# Reshaping a minibinder against a peroxiredoxin

The starting design is a 71-residue minibinder that lays two helices against a peroxiredoxin from Pseudomonadota.

Target sequence: MSTEKYLVNCLEGANNVERATISFILATTASKTCETAIFLMADASRLCTKGGADGLVHEGYEPISDLIKQFAANGGKIWLCPICAKSKGIIEEDLLENAEIAGAPKTMAFLASGAKLLA

Starting sequence: SLSPEELQELYDDLIPMLKEMIEFARDEHGPGTPVTQQAIRMIRLNHRGFTREHGMPDYNPELERELRAVQ

Predicted structure:
Amino acid sequence: MSTEKYLVNCLEGANNVERATISFILATTASKTCETAIFLMADASRLCTKGGADGLVHEGYEPISDLIKQFAANGGKIWLCPICAKSKGIIEEDLLENAEIAGAPKTMAFLASGAKLLA
Amino acid sequence: SLSPEELQELYDDLIPMLKEMIEFARDEHGPGTPVTQQAIRMIRLNHRGFTREHGMPDYNPELERELRAVQ
Repeated sequence: MSTEKYLVNCLEGANNVERATISFILATTASKTCETAIFLMADASRLCTKGGADGLVHEGYEPISDLIKQFAANGGKIWLCPICAKSKGIIEEDLLENAEIAGAPKTMAFLASGAKLLA
Repeated sequence: SLSPEELQELYDDLIPMLKEMIEFARDEHGPGTPVTQQAIRMIRLNHRGFTREHGMPDYNPELERELRAVQ
């Protein structure tokens, strides 16, 4: 396992499947060898819910749901913005197993530990 | 869909969270450091993500003053 750590910040979901897919490609790729987390906000919020990425596939790319499964298998962590969770009615019971509602304390501690932000 | 009042309440909850992000980085690493610069970049992206999603103005003068103070 590499000593590098990466934090991906993903803001797109069904509104822009290509950009959302690229975010998960980056996160999944980094998670193969590095401790990696992805922070979901805004339109990305539902991607970490059970079934929330279903059917989201941009032509020529892997489905987002497949990338999420790979990310989880690599030990990747998904952190969902608490404000966005509140606004969309998303609760912990809705989330995938490697996802949690988590804000500034978690993300800032990760950056402070040396993680690099992949925006 | 959120009423204007509900949206404003969520926005008012968002701002302290963004400020907490910078305060955490600043207090542990200080202004101008790489960690603080990454936090600033993340805060700007997250604020814009919220405002674009909800059609709100992207400019917040108090937030900008706080960010500039630690750049």

Helix 1 runs from the target's K86 and I83 toward its M108 and A112. Helix 2 crosses target strand residues L7, N9, F39 and L117 and reaches the loop around D43. All structures and outcomes here come from computational prediction, not measurement. Each variant makes one swap in the incumbent, the best design so far.

## M21I

The binder's M21, in helix 1, rests on the target's A104 and M108. Would isoleucine be worth keeping here?

No, predicted binding declines sharply, and the binder has no reliable placement. A shorter, branched side chain probably cannot match methionine's flexible reach.

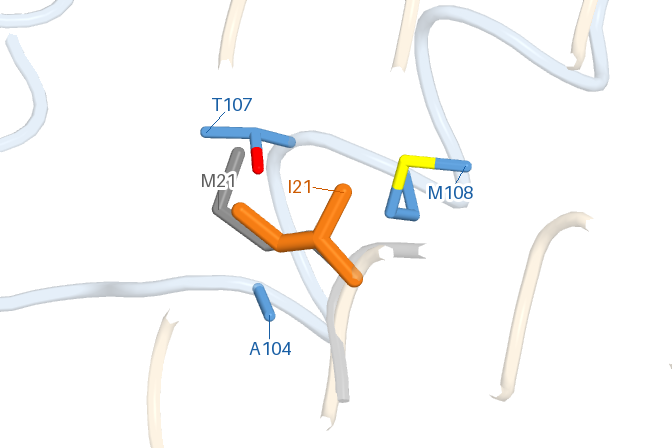
M21I beside target A104, T107 and M108, with the old side chain gray, the new one orange and target residues blue. Throughout, dashed lines are the polar contacts of just the one model drawn; the text goes by what most predictions agree on, which may be fewer bonds.

## E53K

On helix 2, E53 touches the target's A42 and like-charged D43, and forms a salt bridge with its K88. Is E53K an upgrade?

No, it is a large predicted downgrade, with no convincing docking. Repulsion from K88 may outweigh any attraction to D43.

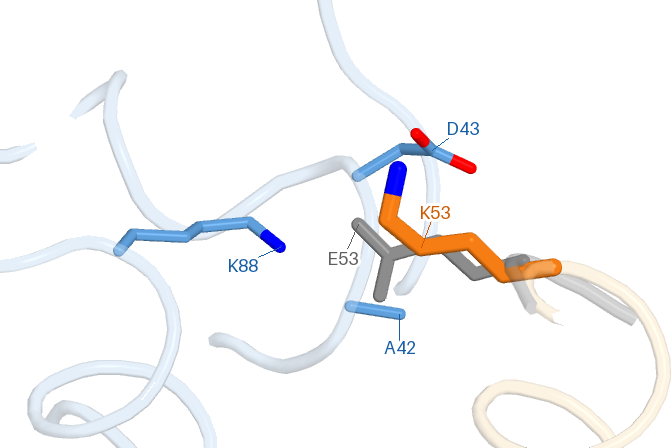
E53K laid onto the earlier design's pose, near target A42, D43 and K88.

## G49Y

G49, in helix 2, only grazes the target's A42. Will G49Y bind worse?

Yes, worse in the prediction. Tyrosine reaches target L11, E12 and A42 and hydrogen-bonds to D43, while binder E53 gains a salt bridge to target R19. But binder L10, D13 and M42 lose contacts with target S87, K86 and L7, respectively, suggesting that the ring shifts the whole binder.

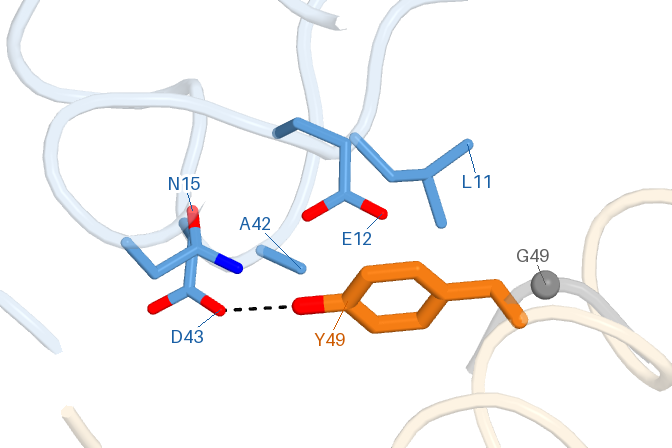
G49Y near target L11, E12, A42 and D43, with the old binder laid onto the new pose.

## D13W

D13, in helix 1, makes a salt bridge with the target's K86. Could D13W weaken the interaction?

Yes, it is expected to weaken it greatly, leaving the binder's position uncertain. Lost charge pairing and added bulk could both contribute.

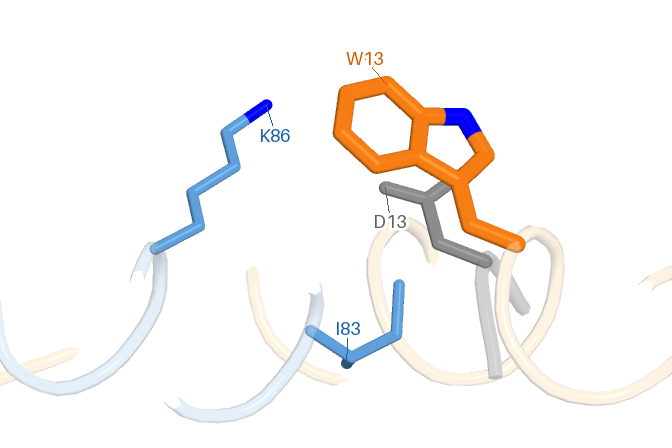
D13W beside target I83 and K86.

## L45H

L45, in helix 2, brushes the target's N9, L11 and A119. What should we expect of L45H?

Predicted binding is impaired. Histidine settles against N9 and L11, so the contacts alone do not explain the decline.

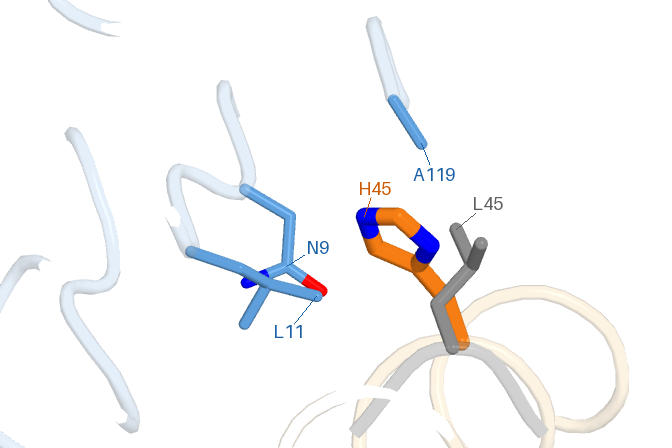
L45H beside target N9, L11 and A119.

## E20R

E20, in helix 1, leans on the target's A104. Would E20R be worth adopting?

No, modelled binding declines. Arginine finds no lasting contact, perhaps because its long, positive side chain sits poorly against this small nonpolar spot.

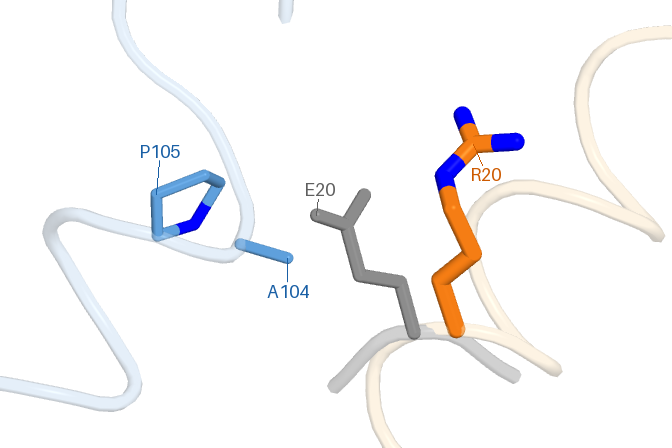
E20R beside target A104 and P105.

## R41V

R41, in helix 2, lies against the target's L117 and hydrogen-bonds to its backbone. Is R41V an upgrade?

It is more of a predicted sidegrade, so arginine stays. Valine keeps the packing without the hydrogen bond, which suggests that this bond is dispensable.

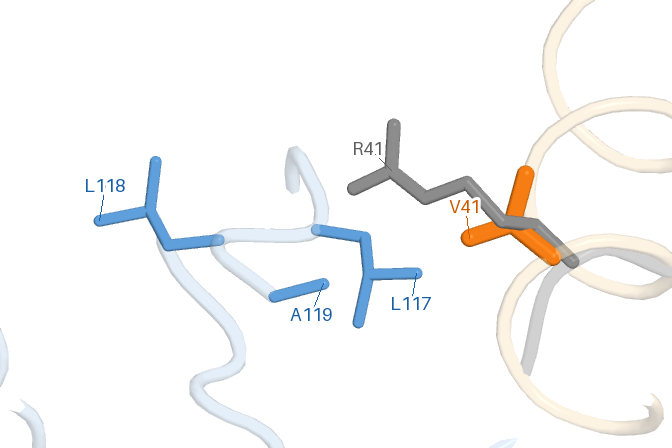
R41V beside target L117, L118 and A119.

## N46D

N46, in helix 2, hydrogen-bonds to the target's N9 and touches its M41. Is N46D going to bind worse?

No, it is predicted to bind better, and becomes the incumbent. Aspartate keeps both contacts and adds target F39, while binder M42 gains target L117. The carboxylate may accept a stronger hydrogen bond from N9.

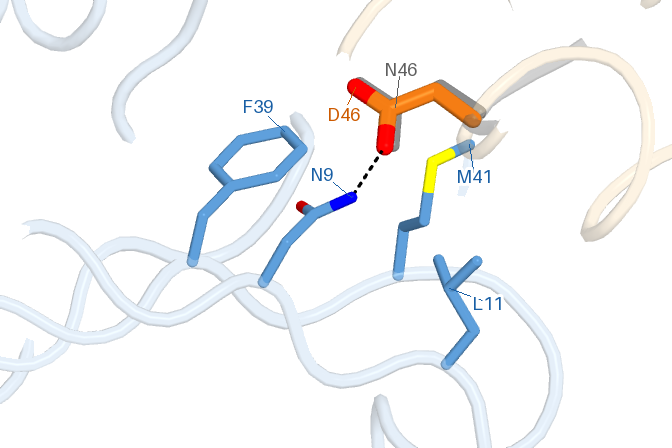
N46D beside target N9, L11, F39 and M41.

## R52D

R52, in helix 2, has only faint contact with the target's E12. Could R52D weaken the interaction?

Yes, severely in the prediction, and no trustworthy complex emerges. Aspartate plausibly repels E12, so charge may matter even where contact is slight.

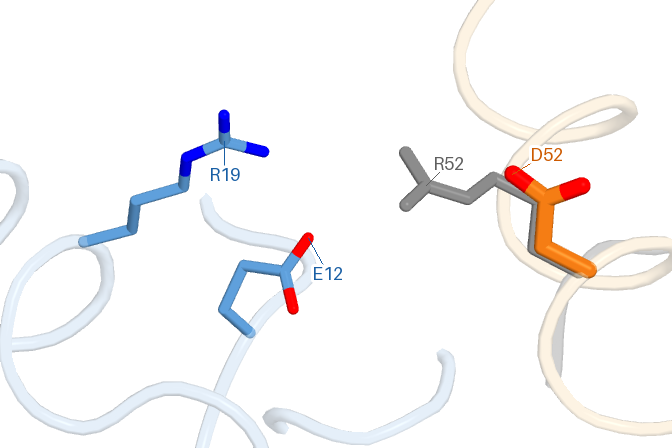
R52D laid onto the earlier design's pose, near target E12 and R19.

## L10W

L10, in helix 1, nestles against the target's I83, K86 and S87. How should L10W compare with the incumbent?

Expected binding is badly impaired, with no dependable pose. Tryptophan is probably too large for the space leucine fills.

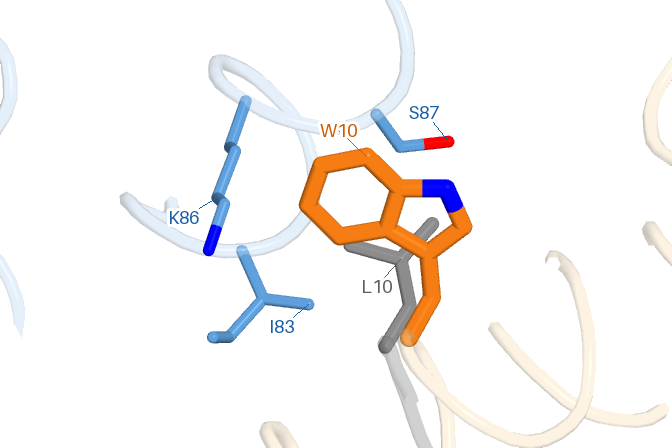
L10W beside target I83, K86 and S87.

## H29L

H29, at the end of helix 1, sits on the target's A112. Would H29L be worth keeping?

Yes, predicted binding improves greatly, and the swap joins N46D in the incumbent. Leucine still covers A112, while binder V35 moves from target A112 to L111. A fully nonpolar side chain probably suits this hydrophobic patch better.

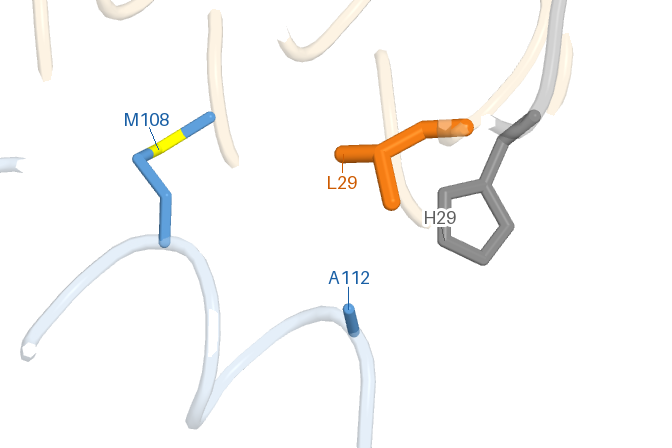
H29L beside target M108 and A112.

## D46N

The binder's D46 now hydrogen-bonds to target N9 and touches target M41. Is returning to asparagine an upgrade?

No, it is a predicted downgrade. Both contacts persist, so the difference may lie in the charge or in the quality of the hydrogen bond.

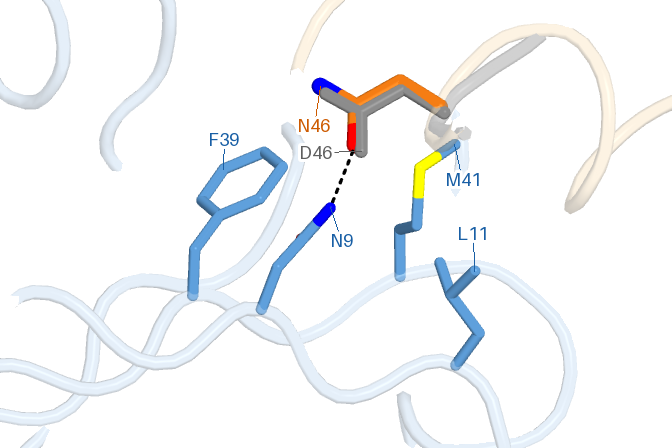
D46N beside target N9, L11, F39 and M41.

## A25F

A25, in helix 1, scarcely reaches the target's M108. Will A25F bind worse?

Yes, far worse as modelled. Phenylalanine meets target M108 and A112, but binder A39 loses its hold on M108. The ring may crowd a surface that both helices share.

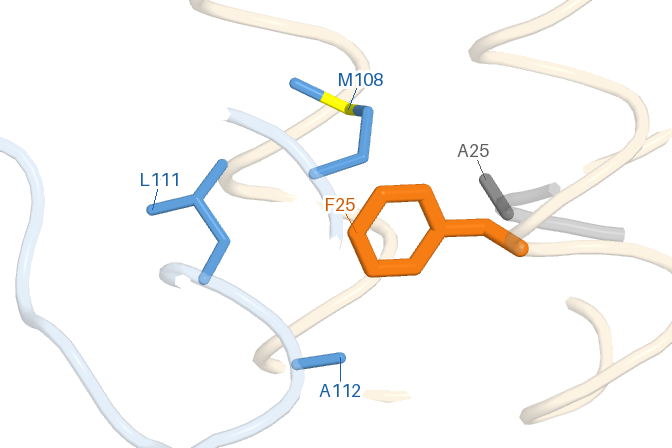
A25F beside target M108, L111 and A112.

## F24D

F24, in helix 1, covers the target's M108 and A112. Could F24D weaken the interaction?

Yes, a large loss is predicted. Aspartate hardly reaches M108, and binder M17 slips from target C81 to I83. Replacing a broad hydrophobic contact with a charge is the likely cost.

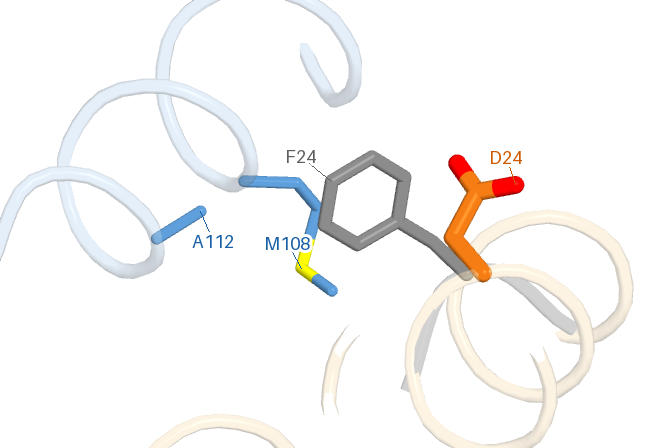
F24D beside target M108 and A112.

## L45Q

The binder's L45 still only skims target N9, L11 and A119. What is the outlook for glutamine here?

Predicted binding improves, and L45Q enters the incumbent. Glutamine hydrogen-bonds to N9. At target L117, binder R41 regains a backbone hydrogen bond that had lapsed, while binder M42 loses contact. A flexible amide may find a bonding geometry that histidine's rigid ring cannot.

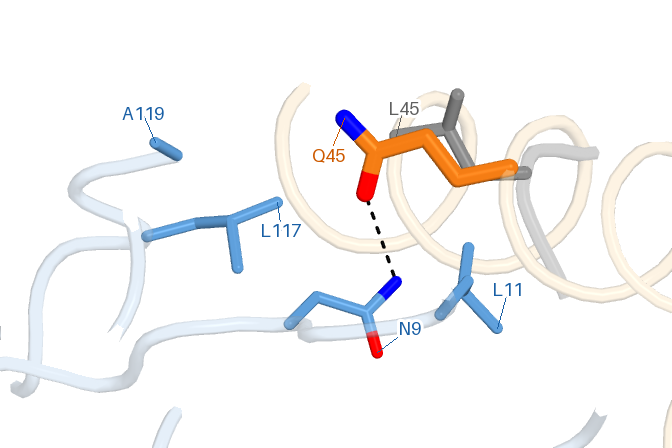
L45Q beside target N9, L11, L117 and A119.

## F50W

F50, in helix 2, presses on the target's M41. Would F50W be worth adopting?

Not especially; computed binding barely changes, so phenylalanine stays. Tryptophan makes the same contact, and its extra area apparently adds little.

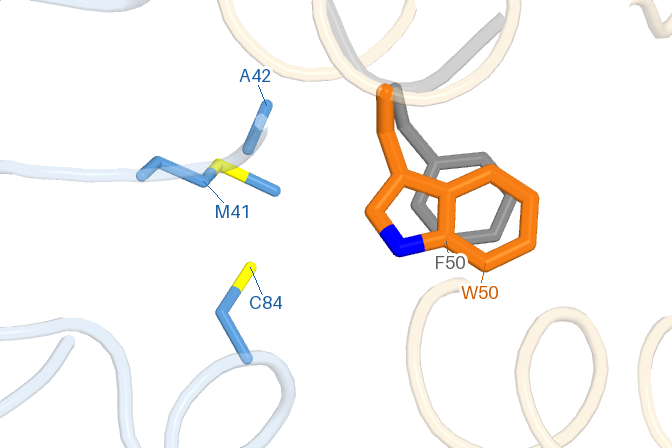
F50W beside target M41, A42 and C84.

## R52K

The binder's R52 has no persistent target contact in this incumbent. Is R52K an upgrade?

No, it is a predicted sidegrade and is not kept, although lysine forms a salt bridge with target E12. Taken with R52D, this suggests that charge matters more here than a particular contact.

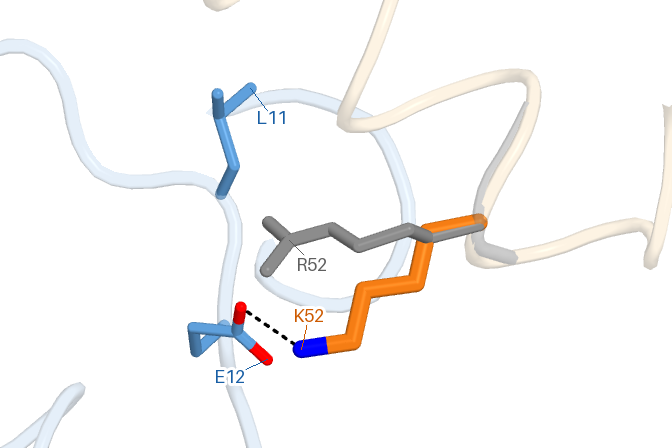
R52K beside target L11 and E12.

## T33S

T33, in the loop between the binder's helices, makes no stable contact with the target. Will T33S bind worse?

No, about equally by prediction, and threonine stays. Serine is just as uninvolved, so the missing methyl group probably matters little.

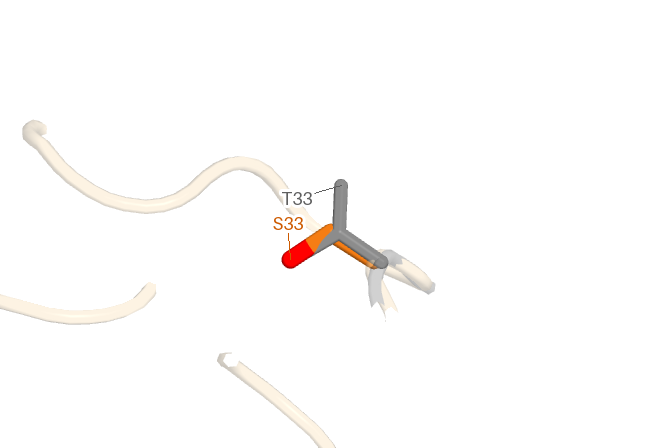
T33S, with no target residue close enough to draw.

## Q38Y

Q38, in helix 2, lies against the target's L117 and hydrogen-bonds to its backbone. Could Q38Y weaken the interaction?

Yes, predicted binding falls steeply, and the binder cannot be placed with confidence. Tyrosine is probably too bulky and rigid to reproduce the amide's bond to the strand.

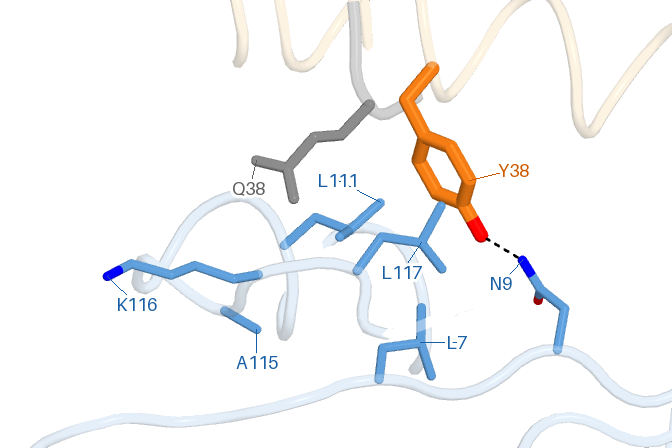
Q38Y beside target L111, A115, K116 and L117.

## H29L/L45Q/N46D

The best design carries H29L/L45Q/N46D. Its interface is confidently modelled, and it is predicted to bind far better than the start.

Final sequence: SLSPEELQELYDDLIPMLKEMIEFARDELGPGTPVTQQAIRMIRQDHRGFTREHGMPDYNPELERELRAVQ

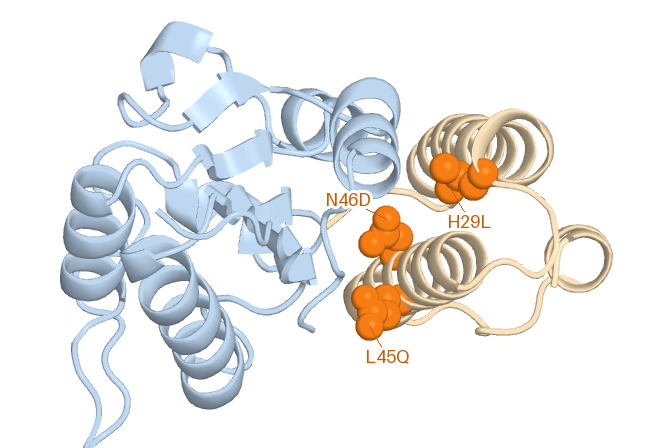
The final complex, with the target pale blue, the binder pale orange and the changed side chains as orange spheres.

## What this target wants

Against the target's helix from A104 to A112, the predictions favor nonpolar binder residues: methionine at 21, phenylalanine at 24 and leucine at 29, with a small alanine at 25. Binder V35, A39 and M42 extend this packing, though they are untested.

Along the target's strands, the predictions favor hydrogen-bonding side chains: glutamine at binder position 38 for the backbone of target L117, and glutamine at 45 and aspartate at 46 for target N9. They also favor keeping binder D13 and E53 opposite target K86 and K88, and a positive residue over aspartate at binder position 52.

Binder positions 33, 41 and 50 tolerate the swaps tried. The predictions argue against charge reversals at 20, 52 and 53, isoleucine at 21, aspartate at 24, histidine at 45, and large aromatic rings at 10, 13, 25, 38 and 49, even where a ring makes new contacts of its own.